Researcher: How can a nanobody grip a surface that mixes greasy side chains with polar groups and exposed loop backbone? That is the problem on this sidekick-1-like protein.

Target: MTGVTVRGLTPARTYQFRVCAVNHVGKGQYSAETSRLMLPEEPPSAPPKNIVASGRTNQSIMVQWQPPPETEHNGVLRGYILRYRLAGLPGTHQQRNITSPEVSYCLVTELIVWTQYEIQVAAYNGAGLGVFSRAVTEYTLQG

Starting nanobody: QVQLQESGGGLVQPGGSLRLSCAASGTPISNLFMGWYRQAPGKERELVASILDETWTRYAESVEGRFTISRDNVKNTLYLQMNSLKPEDTAMYYCRDEINDSWGQGTQVTVSS

Predicted complex (target, then binder):
């Protein structure tokens, strides 16, 4: 056997490898390590954590979250997508783009007074849009 | 609901160019996360290009430098400019709204001599 597939590696991480021969007596010396190899990015594989929404005004909701676990970023985060729609009805989502990965909040404005929304957030990196969170629901304030 | 309709496919010689269009209705596409995908016979559907805004676009390695994704917010239309076409680019091309998980019905591109 002159080759092997190594599985279970994390996207966008740098690895080096070395090999040795093995027989019934034991292991031989390891080879020199390979040059460093960085795996390609993949979209984030987990959503942002700990999403909290609270009505801020009668037409706005403040949403806050934490970044996904670092092991699930699969690249360098570039920002977040927040999507929302009226709760309890099928419909088209509206979107907000949070273009700074350091920002973990969004004030969603221009909403209907005293109305419940479904809100979800996903991170994105250079490879694409990640997984959306489960929906959180929240009302705008009364008028 | 979001409706997407692709057009602009056809038969083209190797080295030629095509521009695909995806007319959207039911939602403005400005600042929407959108993409072009393709599926050749017997193969899985694959991402070709994605766009979020003026500063975020992504291309499959096989098309980088040859294809350009863009959109016209006034016409509510997503575009894929395809230059230097190769037989390997032959596929059904689909437009996708990534936010609402909506797909068009596709437009066929065939590159052959």
């Amino acid at each position: 056997m002159t080759g092997v597939t190594v599985r279970g590696l994390t996207p966008a991480r740098t690895y080096q490898f070395r090999v040795c021969a093995v027989n019934h007596v034991g292991k031989g010396q390891y080879s020199a390590e390979t040059s460093r190899l960085m795996l390609p990015e993949e979209p984030p594989s987990a959503p942002p954590k700990n999403i909290v929404a609270s009505g801020r005004t009668n037409q706005s909701i403040m949403v806050q979250w934490q970044p996904p676990p670092e092991t699930e970023h699969n690249g360098v985060l570039r920002g977040y997508i927040l999507r929302y729609r009226l709760a309890g009805l099928p419909g088209t989502h509206q979107q907000r783009n949070i273009t700074s990965p350091e920002v973990s909040y969004c004030l969603v404005t221009e909403l209907i007074v005293w109305t419940q929304y479904e809100i979800q957030v996903a991170a994105y990196n250079g490879a694409g849009l990640g997984v959306f969170s489960r929906a959180v629901t929240e009302y705008t304030l009364q008028g | 609901q979001v409706q997407l309709q692709e057009s602009g496919g056809g038969l083209v010689q190797p080295g030629g160019s095509l521009r695909l269009s995806c007319a959207a209705s039911g939602t403005p596409i400005s600042n929407l996360f959108m993409g072009w995908y393709r599926q050749a016979p017997g193969k899985e559907r694959e991402l070709v290009a994605s766009i979020l805004d003026e500063t975020w676009t992504r291309y499959a390695e096989s098309v980088e430098g040859r294809f350009t994704i863009s959109r016209d917010n006034v016409k509510n239309t997503l575009y894929l400019q395809m230059n230097s076409l190769k037989p390997e680019d032959t596929a059904m091309y689909y437009c996708r709204d990534e936010i609402n998980d909506s797909w068009g019905q596709g437009t066929q591109v065939t590159v052959s001599s």

Modeller: It has to cover the greasy parts while giving buried polar groups hydrogen-bond partners. All structures and binding effects here are computed, not measured. Numbering is sequential along each chain, with no antibody scheme.

Researcher: The first round is I99→V in the binder's CDR3. I99 lies against target R83 and Q95, and makes a backbone hydrogen bond to R83. Is this affinity-enhancing, affinity-reducing or neutral?

Modeller: Affinity-enhancing, by prediction, so it becomes the working design. Valine keeps those contacts and adds target F132, while binder N31 gains a backbone bond to target N97. The shorter branched side chain probably seats more snugly.

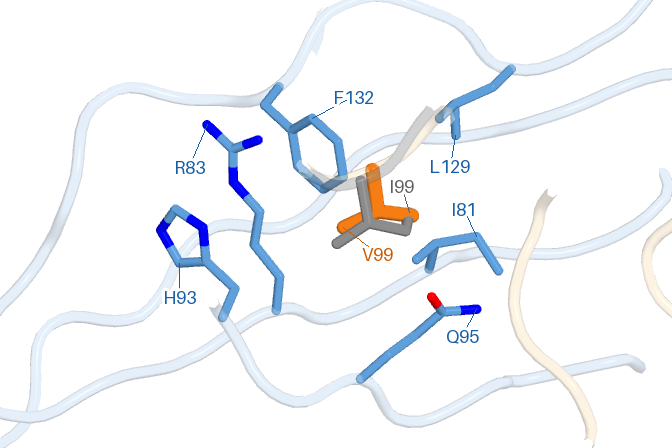
I99→V near target R83, Q95 and F132, with the old side chain gray, the new one orange and target residues blue. Dashes in these pictures mark polar contacts in a single prediction; a bond that most other predictions lack is treated as absent in the text.

Researcher: Consider L52→M in CDR2, where leucine rests on target I81 and Y124. Worth it?

Modeller: Probably not; predicted binding falls sharply. Methionine keeps Y124 but loses I81, suggesting that in these surroundings the flexible chain covers the hydrophobic patch poorly.

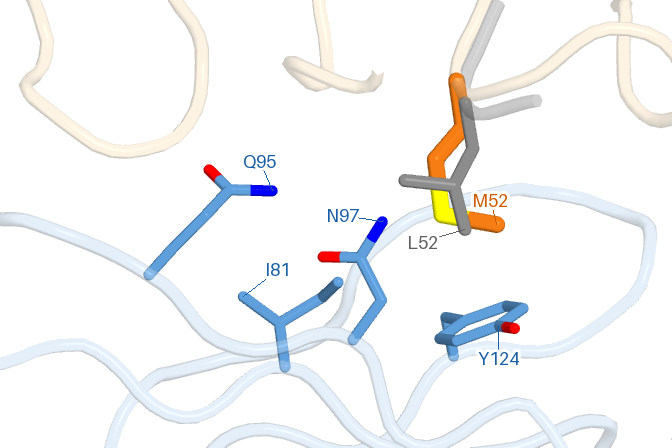
L52→M beside target I81 and Y124.

Researcher: Binder F33, in CDR1, contacts target I81, Y124, G128 and L129. True or false: F33→T changes binding very little.

Modeller: False; modelled binding deteriorates greatly, and no reliable pose emerges. Small, polar threonine presumably cannot replace the ring's broad nonpolar face.

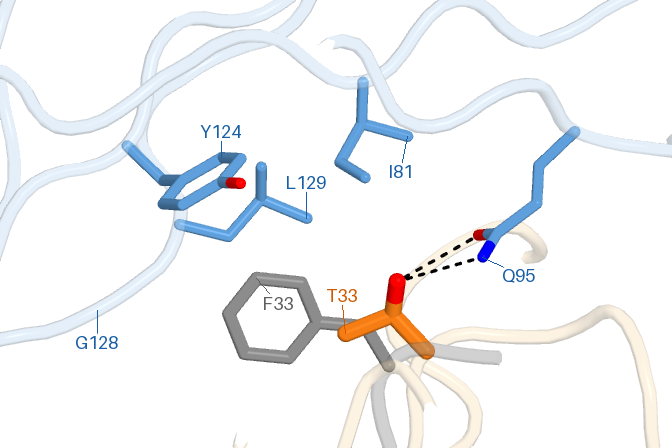
F33→T among target I81, Y124, G128 and L129.

Researcher: Now N31→Q, L32→F, W56→I and R58→F together. Binder N31 bonds through backbone to target Q95 and N97, and L32 touches Q95. W56 covers target Y124, G126 and G128 and bonds to N125's backbone, while R58 bonds to A127's. Beneficial, detrimental or neutral?

Modeller: Strongly detrimental, as modelled. Both phenylalanines make contact, but Q31 only grazes target Q95, and I56 hardly reaches R78 and Y124. Losing the hydrogen bonds from 31, 56 and 58 plausibly hurts, though no single mutation can be blamed.

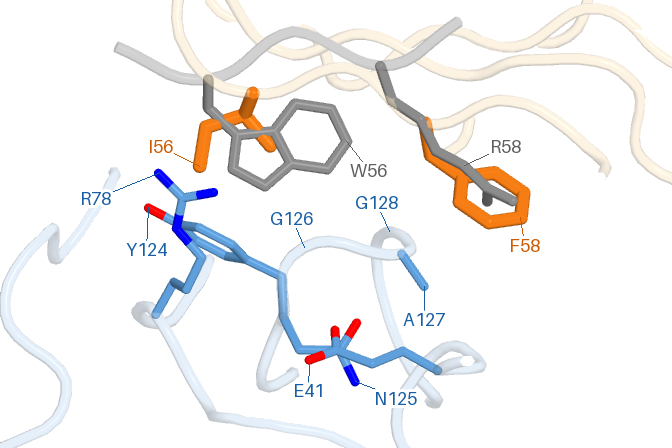
W56→I and R58→F near target R78 and the Y124–G128 stretch.

Researcher: Binder D53, in CDR2, just brushes target T99. What happens with D53→V?

Modeller: Predicted binding gets much weaker. Valine skims target N97 and binder L52 now leans on it, while N31 loses its bond there. Aspartate may help shape the loop, since its own contact explains little.

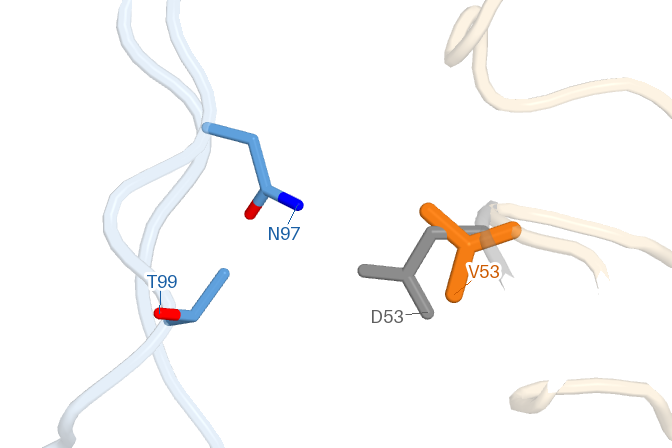
D53→V near target N97 and T99.

Researcher: Might W56→Y, replacing the tryptophan that lies across target Y124, G126 and G128, bind more poorly?

Modeller: No; binding should be similar, and the working design keeps tryptophan. Tyrosine contacts target R78 and Y124 and bonds to the backbone of N125 and G128. An aromatic ring with a hydrogen-bond donor seems to suit this loop.

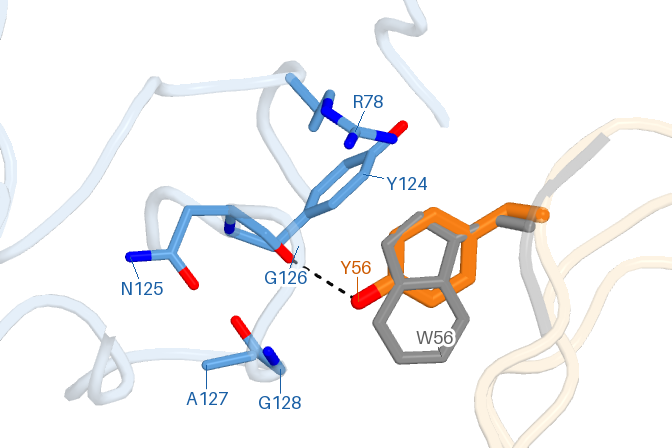
W56→Y beside target R78, Y124, N125 and G128.

Researcher: How would you classify W56→Y paired with F33→W, which replaces the other ring touching target Y124 and G128?

Modeller: Affinity-reducing, in the prediction. Y56 behaves as before, and W33 reaches the same residues as phenylalanine. Since W56→Y alone is neutral, the larger ring at 33 is the likely cost, though the contacts don't show why.

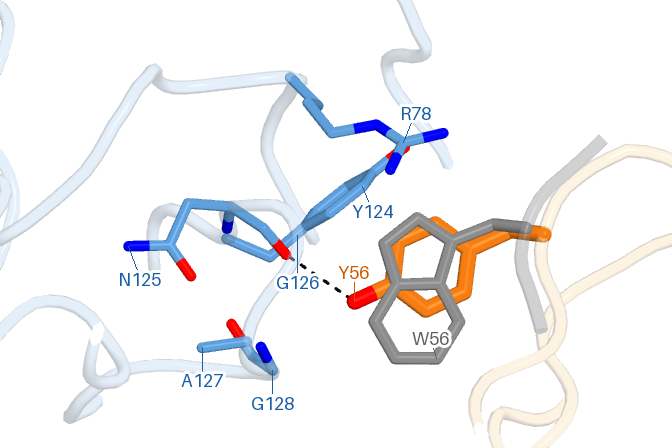
W56→Y, from the paired mutations, near target R78, Y124 and N125.

Researcher: Are L32→F, R58→L, E98→D and V99→I worth making together? The old residues respectively touch target Q95, bond to A127, graze L129, and contact R83, Q95 and F132.

Modeller: Probably not; binding is predicted to fall. The pose shifts, I99 trades target Q95 and F132 for I81, and L58 cannot make arginine's hydrogen bond. F32 and D98 make only glancing contact. Undoing the valine probably contributes.

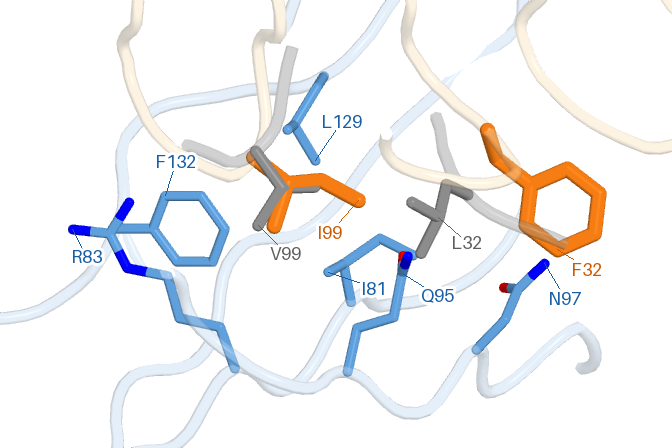
V99→I and L32→F near target I81, R83, Q95 and F132.

Researcher: True or false: F33→L, at the ring resting on target I81, Y124, G128 and L129, makes little difference.

Modeller: False; expected binding drops steeply, with no dependable pose. Hydrophobicity alone appears insufficient, and phenylalanine's size and flatness probably matter.

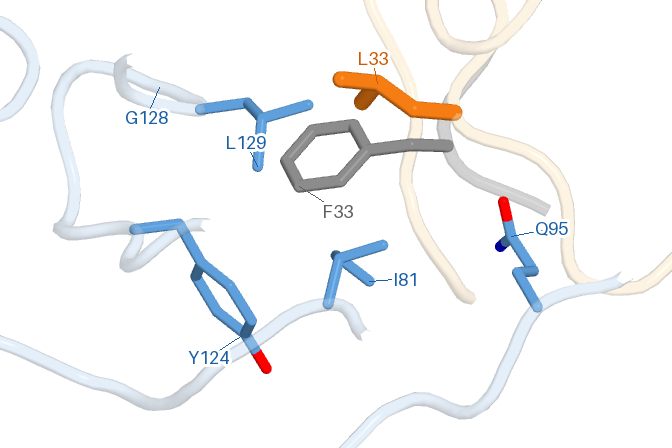
F33→L beside target I81, Y124 and L129.

Researcher: Choose a label for S30→N with L52→M. Binder S30 has no lasting contact, and L52 sits on target I81 and Y124.

Modeller: Detrimental, by prediction. N30 finds no steady partner, and M52 touches target N97 and Y124 but again misses I81, a plausible cause.

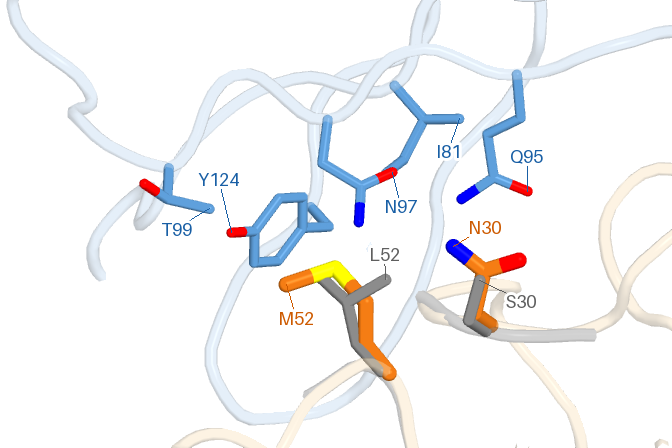
L52→M and S30→N, with target I81, N97 and Y124.

Researcher: What happens with L32→N, where the CDR1 leucine leans on target Q95?

Modeller: Predicted binding is roughly unchanged, so leucine stays. Asparagine hydrogen-bonds to Q95, but binder N31 loses its bond to target N97. Gains and losses may cancel.

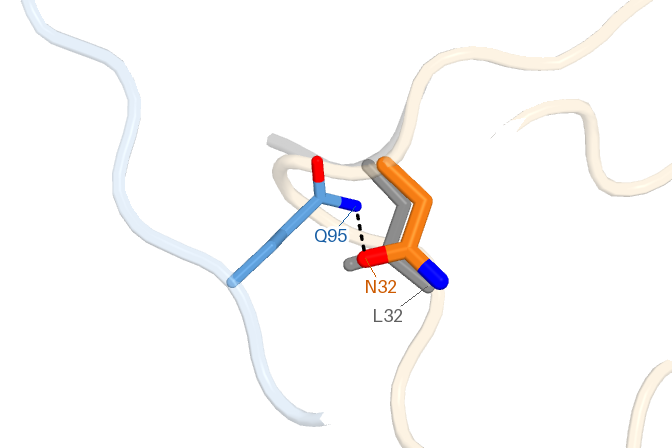
L32→N beside target Q95.

Researcher: Binder V99 nestles against target R83, Q95 and F132. Might V99→M bind more poorly?

Modeller: Yes, much poorer binding is expected, and no convincing pose forms. With valine ahead of isoleucine too, this spot seems to favor a compact side chain.

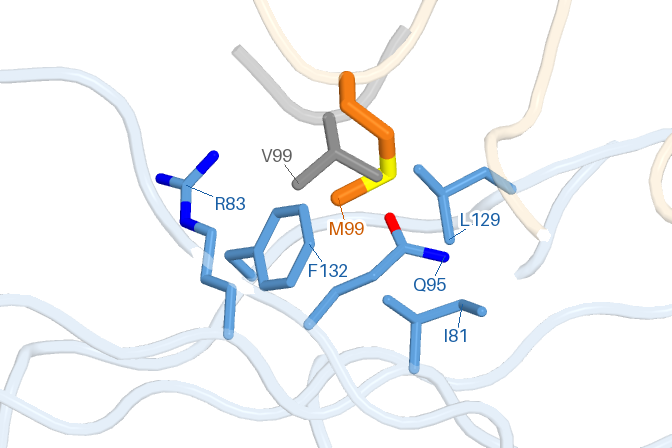
V99→M among target R83, Q95 and F132.

Researcher: Classify L52→M, T55→D, R58→K and D101→S together. Binder L52 covers target I81 and Y124, R58 bonds to A127, and T55 and D101 have no stable contacts.

Modeller: Predicted to enhance affinity, so all four enter the working design. M52 now holds both I81 and Y124 and makes a backbone bond to target N97. D55 makes one to target R78, whose positive charge may also suit it. K58 bonds to G126's backbone, and S101 stays unengaged. In CDR1, N31 trades its bonds for packing on target Q95 and R96, and T27 bonds to Q94. Methionine's value apparently depends on its neighbors, but the credit belongs to the set.

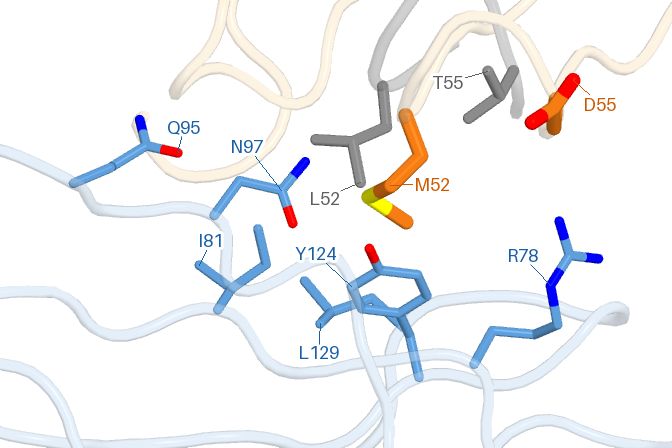
L52→M and T55→D near target R78, I81, N97 and Y124.

Researcher: Consider G26→T, M52→I, D55→K and N100→G. Binder G26 grazes target Q94, M52 and D55 hold the contacts just described, and N100 touches T92 and bonds to H93's backbone. Worth it?

Modeller: Probably not; a large loss is predicted. T26 loses touch, I52 misses target I81, and G100 gives up the H93 bond. K55 keeps its backbone bond but puts positive charge near target R78. Any of these could contribute.

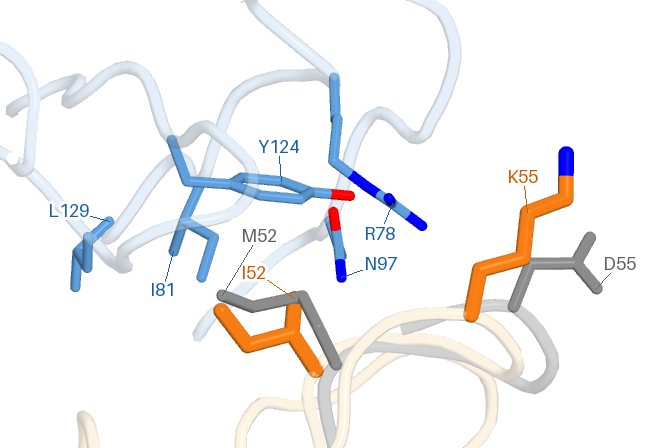
M52→I and D55→K near target R78, I81 and Y124.

Researcher: Binder S30 now brushes target N97, and M34 has no steady contact. True or false: S30→H with M34→L changes binding very little.

Modeller: False; predicted binding improves, and both join the working design. H30 still only brushes N97, and L34 makes no lasting contact. The contacts don't explain the gain; a subtle change in CDR1 shape is possible.

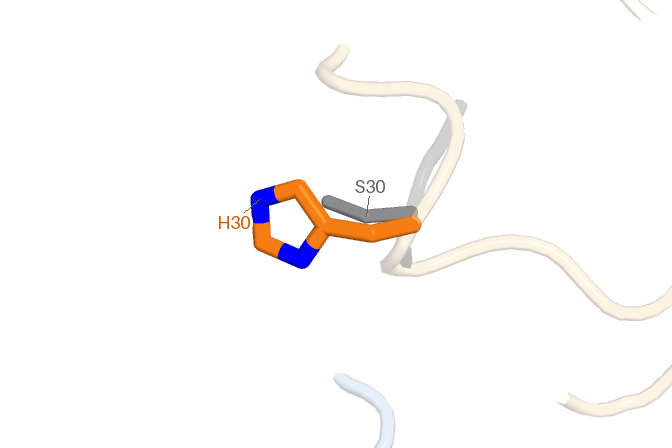
S30→H, with no target residue close enough to draw.

Researcher: Which label fits F33→P with N100→Y? Binder F33 now rests on target L129, and N100 touches T92 and bonds to H93.

Modeller: Severely detrimental in the prediction, with no trustworthy pose. Proline removes the ring and constrains the backbone, while tyrosine may crowd the target's loop. Their effects can't be separated.

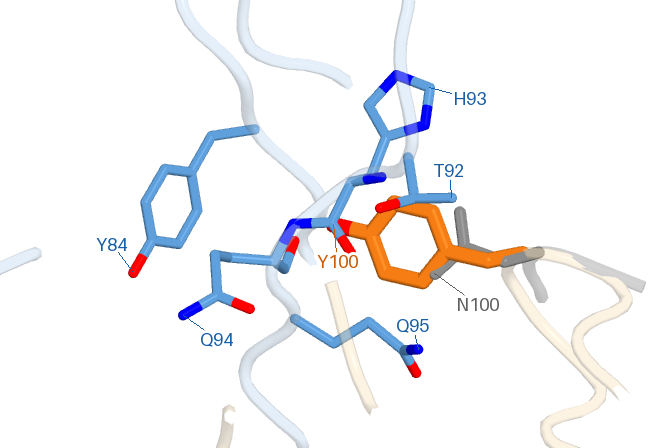
N100→Y, overlaid on the working design's pose, near target T92, H93 and Q94.

Researcher: Which design is best overall?

Modeller: The one carrying S30→H, M34→L, L52→M, T55→D, R58→K, I99→V and D101→S. Its modelled interface is confident, and its predicted binding is far better than the starting nanobody's.

Final sequence: QVQLQESGGGLVQPGGSLRLSCAASGTPIHNLFLGWYRQAPGKERELVASIMDEDWTKYAESVEGRFTISRDNVKNTLYLQMNSLKPEDTAMYYCRDEVNSSWGQGTQVTVSS

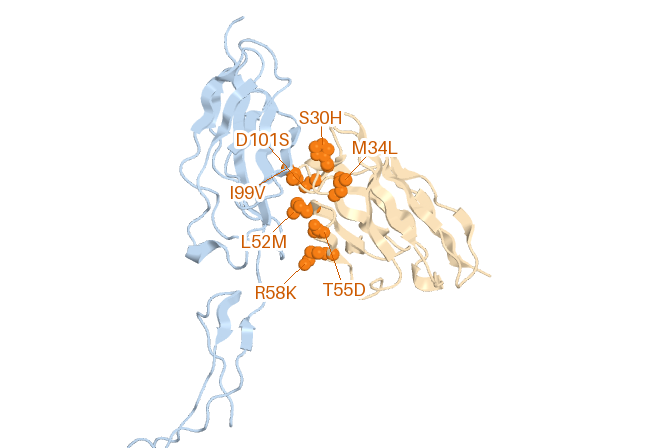
The final complex, with the target pale blue, the binder pale orange and mutated side chains as orange spheres.

Researcher: What does this target want from a binder?

Modeller: The predictions favor phenylalanine at binder 33 against target L129, compact valine at 99 against Q95 and F132, and a hydrophobic residue at 52 that reaches both I81 and Y124. At 56 they favor tryptophan or tyrosine, covering Y124 and bonding to N125's backbone. Around these, the best design has polar partners: N31 for target N97, D55 for R78, K58 for G126 and N100 for H93, the last three supported only by combined mutations. The predictions argue against resizing 33, lengthening 99, replacing D53 with valine, or introducing M52 on its own.